The target is the LtfC/p132/Gp6 beta-sandwich domain-containing protein from Rhodococcus.

Target sequence: MSTNQIGLTPTECKLVLATGGDFQWTFRYDGGNYPAGSSLYFIVGEDQWDFTISGDTATIKIESAVADLVPTQTRFRLIFKETTTPTTETVIAYGTVTRVGR

Starting minibinder sequence: NSILAGLYRAEPRMVFDADEIDDDEEDELLDAILDGDGPVAVLRKRLRASGLNAEVTVRRTRRDGKIEVEVEVRPV

Modelled complex:
Amino acid sequence: MSTNQIGLTPTECKLVLATGGDFQWTFRYDGGNYPAGSSLYFIVGEDQWDFTISGDTATIKIESAVADLVPTQTRFRLIFKETTTPTTETVIAYGTVTRVGR
Amino acid sequence: NSILAGLYRAEPRMVFDADEIDDDEEDELLDAILDGDGPVAVLRKRLRASGLNAEVTVRRTRRDGKIEVEVEVRPV
Repeated sequence: MSTNQIGLTPTECKLVLATGGDFQWTFRYDGGNYPAGSSLYFIVGEDQWDFTISGDTATIKIESAVADLVPTQTRFRLIFKETTTPTTETVIAYGTVTRVGR
Repeated sequence: NSILAGLYRAEPRMVFDADEIDDDEEDELLDAILDGDGPVAVLRKRLRASGLNAEVTVRRTRRDGKIEVEVEVRPV
């Protein structure tokens, strides 16, 4: 089966990192507040980069000192986790890092 | 509503702060972000699958010795 199915499966894309720059991304949830106890995070190589969720907004900022260590072509996944019983984890997006500026 | 539904209708912002990025590197950054395999194109495809178009706004701000590049994808 293709990994690019719409709606129920993750979307393949690039994660763009600029050498010397901080990485920031903001997702706003159109349906209102993010569910209580939910989390959103990247897995980049072996590292986990967590969003901070406040109301309808999830924001991540990774300082350049950390982001600059990630080589181009490093695999990533973007995961949304809900505190259900059992816990539900959904891969929203995946792909590889594309580095700009080196 | 699930997070997947929210991603179809969200107003995602991708903000890059960069110290010491020159004009050529800034153009390369924008090209990578807007590329057909980049995050903007993916968000536009997800919005179209939900019957929506995307309005893409690029803002460049230069202050305090920094260049900030902000790309906002907004459903319409």

None of these binders was made or tested; all structures and binding effects are computed predictions.

Adding I3→F to the binder made no real difference to predicted binding. In the first helix, I3 rested against the target's Y29, Y34 and F80, and phenylalanine met the same three aromatic residues. The starting design remained the parent.

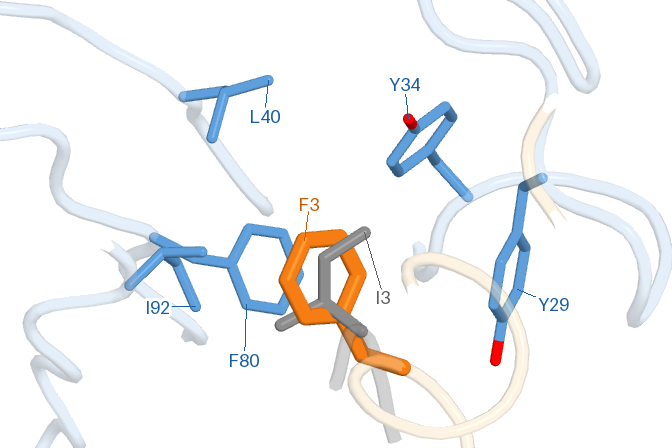
I3→F beside target Y29, Y34 and F80, with the old side chain in gray, the new one in orange and target residues in blue. In every panel, a dashed line is a polar contact in that particular model; the description keeps to bonds found in a majority of the models.

Next came E11→W/R13→Q/E28→I, and the result was a looser predicted binder than the parent. E11 and R13, on the binder's first strand, had only grazed the target around T26, while E28 in the second helix lay against target V100. The variant could not be placed reliably, leaving the cause unclear.

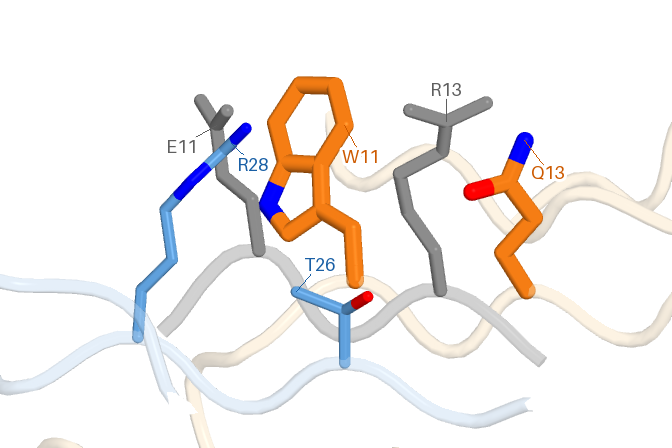
R13→Q and E11→W, with target T26 and R28.

A10→E was expected to weaken the complex. This first-strand alanine had lightly touched target R28, so a glutamate might seem a natural partner. No dependable pose emerged, however, and the old contact does not explain the loss.

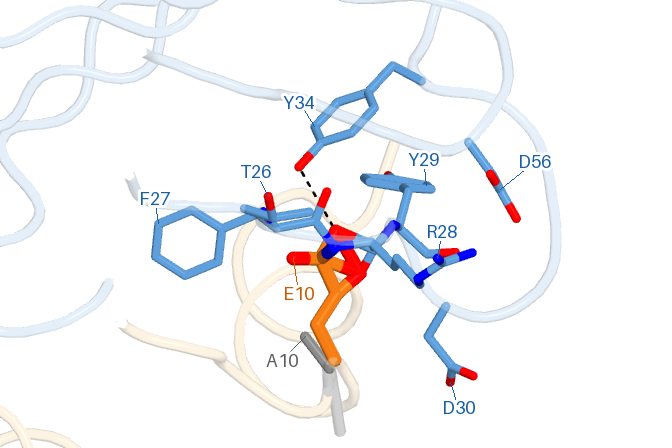
A10→E, with target T26, F27, R28 and their neighbours.

With E11→V/M14→Y introduced, predicted affinity rose sharply, and this variant became the parent. V11 gained a backbone hydrogen bond with target T26, perhaps because valine favors the extended shape needed for strand pairing. M14 had leaned on target W25, whereas Y14 met V16, A18 and F23 and hydrogen-bonded to the V16 backbone. The binder's R13 and F16 also gained contacts, but neither substitution could be credited alone.

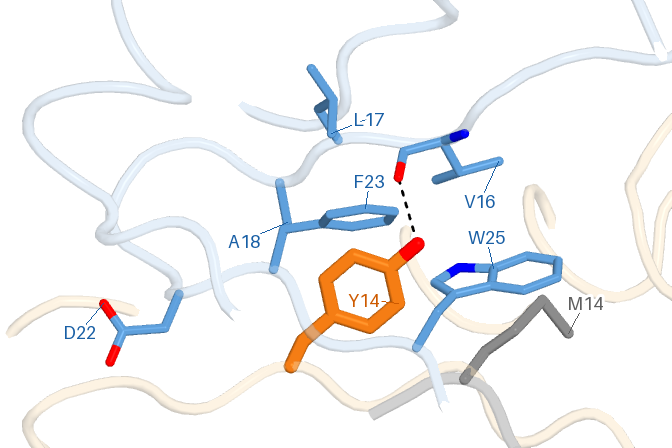
M14→Y among target V16, A18, F23 and W25, with the old binder laid onto the new pose.

Modelled affinity after I3→M/Y14→M/R46→T stood below that of the parent. M3 kept target Y29 but lost Y34 and F80, and M14 retained only target F23. In the third helix, T46 gave up arginine's hydrogen bonds to target T11 and the I92 backbone. Any of these losses could have mattered.

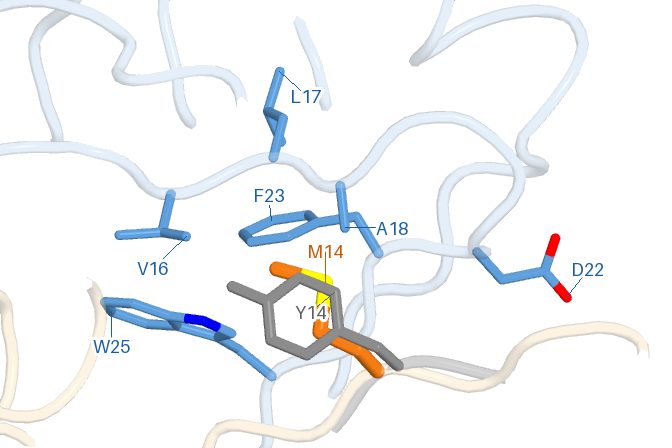
Y14→M, with target V16, A18 and F23.

Under the G38→L variant, interaction with the target was predicted to be disfavored. The loop glycine had no steady contact, while leucine reached target C13, W25, F42, F76, L78 and A93. However, the binder's D37 lost its backbone bond to target K14, which paired with G36 and L38 instead, and binder I33 left target V16. That rearrangement may have cost more than the hydrophobic packing returned.

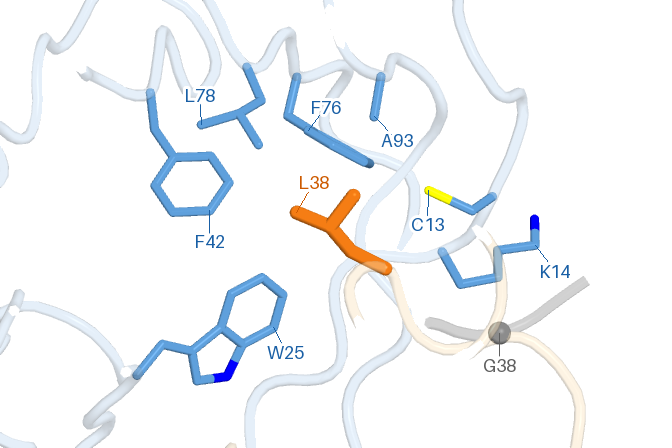
G38→L among target C13, K14, W25 and F76, with the old binder laid onto the new pose.

Putting R9→Q into the binder left predicted binding about the same. Glutamine kept the strand's backbone bond to target R28 and lay against that residue, removing a close pairing of positive charges. The repulsion had apparently cost little, and the substitution was not kept.

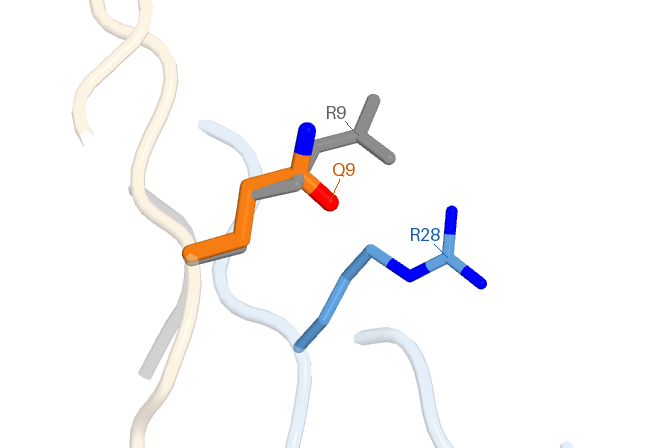
R9→Q beside target R28.

The next substitution, Y8→S, gave a tighter predicted binder and was carried forward. Tyrosine, at the start of the first strand, had rested on target Y29. Serine instead hydrogen-bonded to the backbone of target R28 and touched D30, while binder G6 gained a backbone bond to that same D30. The smaller residue plausibly let the two chains draw together.

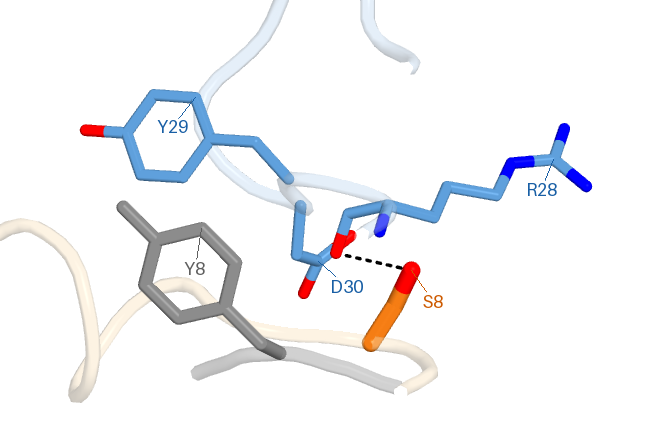
Y8→S near target R28, Y29 and D30, with the old binder laid onto the new pose.

P12→T was expected to strengthen the complex, and it joined the parent. Both residues sat against target W25, but threonine added a hydrogen bond to the backbone of target Q24. Proline cannot donate hydrogen bonds and fits poorly within a strand, so threonine probably suited this pairing better.

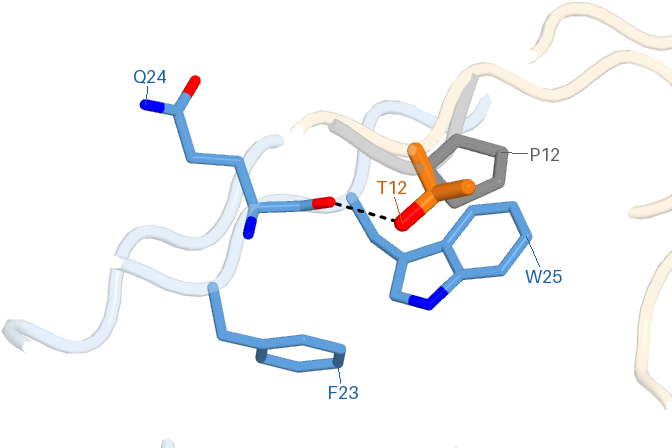
P12→T, with target F23, Q24 and W25.

With N1→S/A32→Y/P39→K introduced, computed affinity fell steeply. N1 had no steady contact, but A32 in the second helix touched target V16, and P39 in the third touched target W25. A bulky ring or a charge might fit badly against these hydrophobic residues, though without a trustworthy pose that remained a guess.

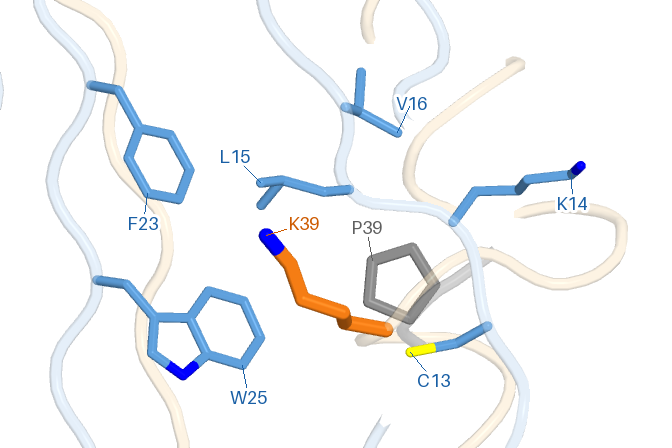
P39→K, with target K14, V16 and W25.

Predicted affinity after F16→V was lower than the parent's. The first-strand phenylalanine had covered target A18, G20 and G21, whereas valine reached only G21. A broad ring likely suits this loop, where glycines leave the backbone exposed.

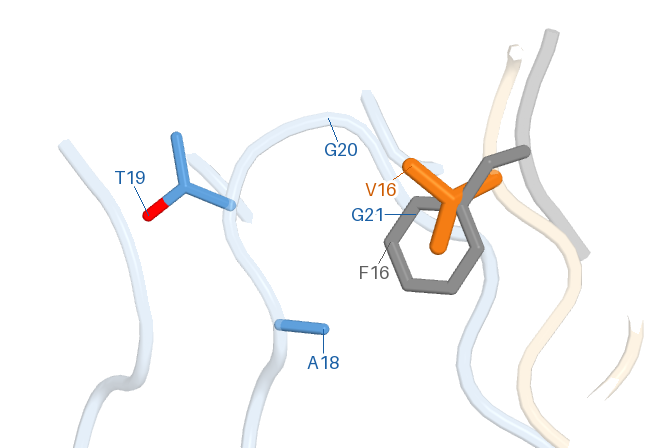
F16→V beside target A18, G20 and G21.

Under I33→Y, the modelled interaction was strongly disfavored. This second-helix position still touched target V16, but the binder's A10 and L43 lost contact with target W25, and its T12 switched hydrogen-bond partners from the Q24 backbone to W25. The larger side chain may have pushed the surrounding interface out of place.

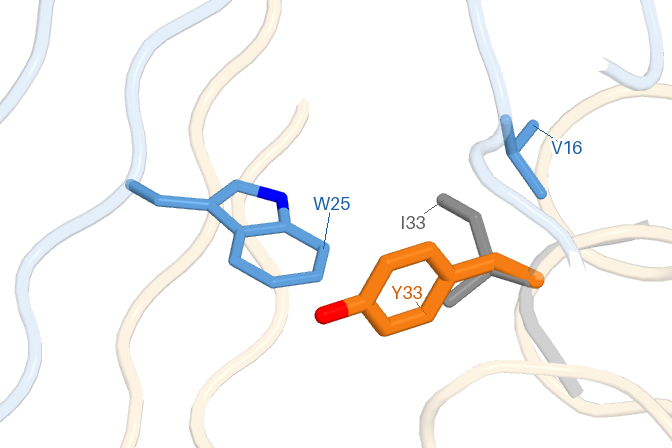
I33→Y, with target V16 and W25.

Adding L4→R/Y14→E made predicted binding much weaker. In the first helix, position 4 traded hydrophobic contacts with target L8 and I92 for contact with Y29 and a bond to the D30 backbone. E14 lost tyrosine's packing and its bond to target V16. A charge facing that nonpolar patch was a plausible cost, though the arginine could also have contributed.

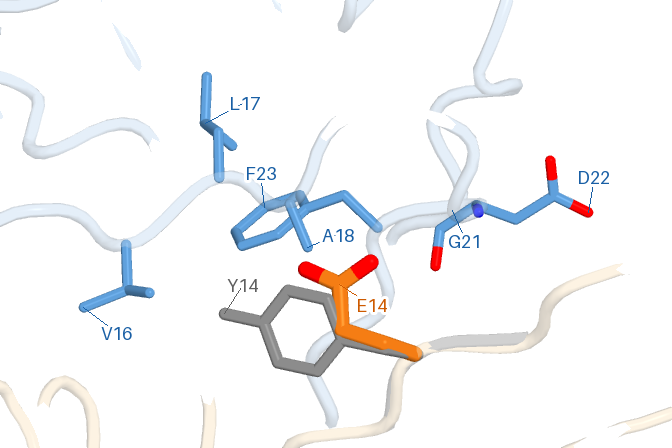
Y14→E, with target V16, A18, D22 and F23.

Then Y14→A was evaluated alone, and the result was about as tight a predicted binder as the parent. Alanine gave up tyrosine's contacts and merely brushed target D22, to which binder V15 gained a backbone hydrogen bond. The ring thus appeared dispensable here, hinting that E11→V had mattered in the earlier gain. The parent kept Y14.

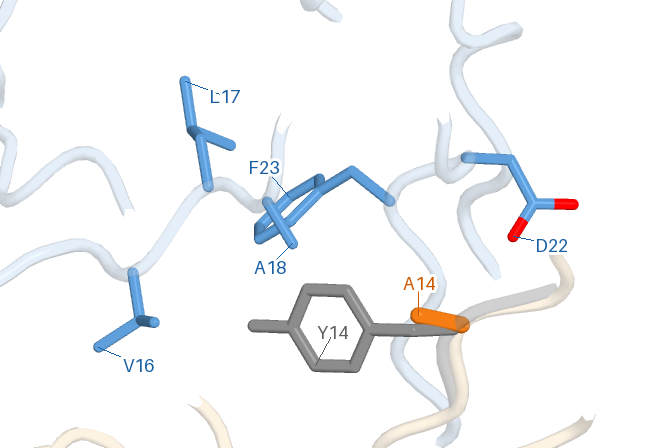
Y14→A, with target V16, D22 and F23.

I3→F/G6→N/V15→S was expected to strengthen the complex, and it became the parent. F3 extended isoleucine's contacts with target Y29 and F80 to F27, Y34, L40 and I92. N6, also in the first helix, lay on target Y29 and formed a backbone bond with D30, while S15 preserved the strand's bond to target D22. Since I3→F alone had been neutral earlier, the gain may have come from its companions or depended on the changed surroundings.

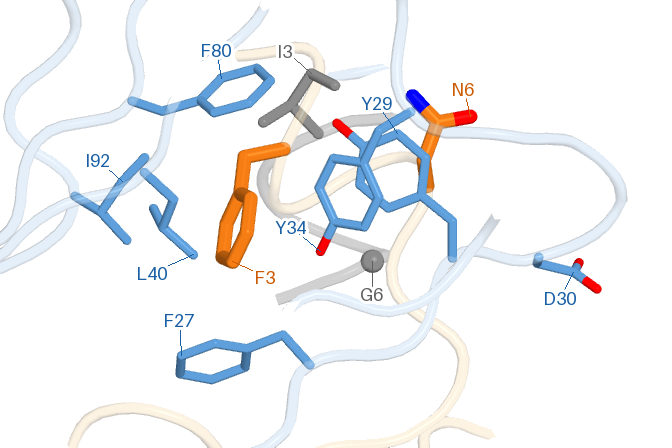
I3→F and G6→N among target F27, Y29, D30, Y34 and F80.

With T12→A/S15→G introduced, predicted affinity fell. A12 still touched target W25 but lost the hydrogen bond to the Q24 backbone. G15 kept its backbone bond to target D22, although glycine's flexibility may have loosened the strand. The two effects could not be separated.

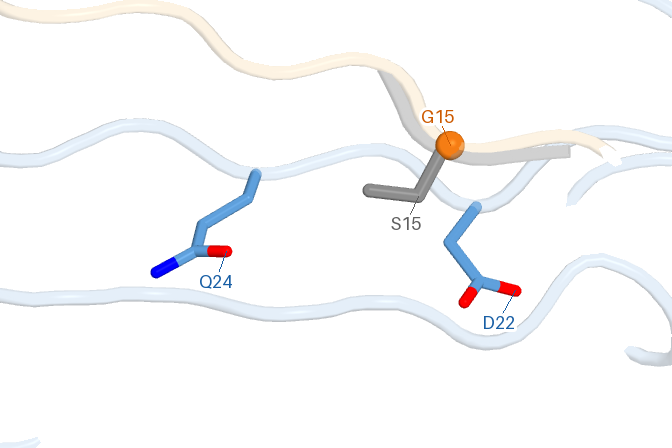
S15→G, with target D22 and Q24.

Computed affinity after A5→G/Y14→D/E28→D stood far below that of the parent. D14 lost tyrosine's hold on target V16 and F23, and the shorter D28 scarcely reached target V100. Position 5 had no steady contact either way, but glycine may have unsettled the first helix, as binder N1 and S2 lost their contacts with target T90 and E82.

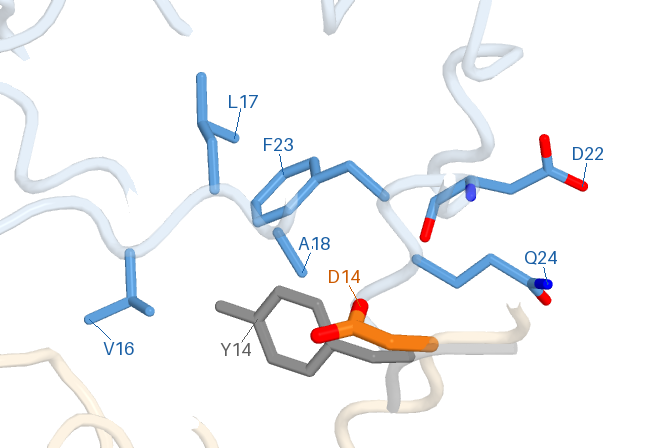
Y14→D, with target V16, D22 and F23.

The best design was therefore the one reached with I3→F/G6→N/V15→S, which also carried Y8→S, E11→V, P12→T and M14→Y. It was predicted to bind far better than the starting design, with a confidently modelled interface.

Final sequence: NSFLANLSRAVTRYSFDADEIDDDEEDELLDAILDGDGPVAVLRKRLRASGLNAEVTVRRTRRDGKIEVEVEVRPV

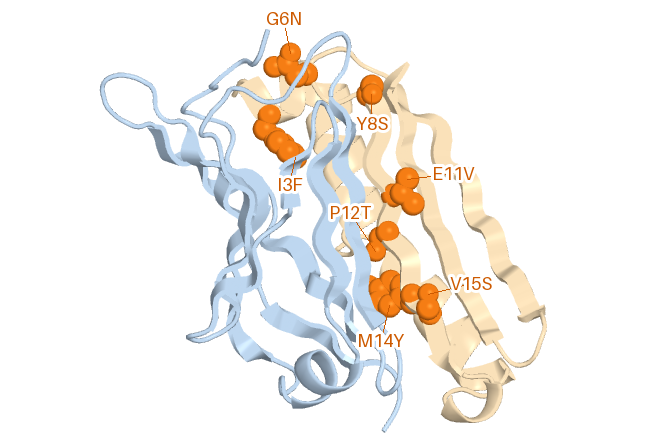
The final complex, with the target in pale blue, the binder in pale orange and side chains that differ from the start as orange spheres.

The predictions favored a binder whose first strand, from position 8 to 15, paired with the target's backbone from R28 to D22. A small serine at 8 and a hydrogen-bonding threonine at 12 each helped alone, and valine at 11 was part of a large gain. Position 9 accepted either arginine or glutamine.

Around that strand, the models favored well-fitted hydrophobic contacts: phenylalanine or isoleucine at binder position 3 against target Y29 and F80, and a ring at 16 over the target's glycine loop. The best design also retained A32, I33 and P39 against the target's V16 and W25 patch, and G38 beside the loop's backbone bond to target K14.

The predictions argued against glutamate at binder position 10, valine at 16, tyrosine at 33 and leucine at 38. Position 14 tolerated tyrosine or alanine, but both variants with an acid there fared far worse, albeit alongside other substitutions. Extra bulk seemed a poor trade when it displaced existing hydrogen bonds to the target's backbone.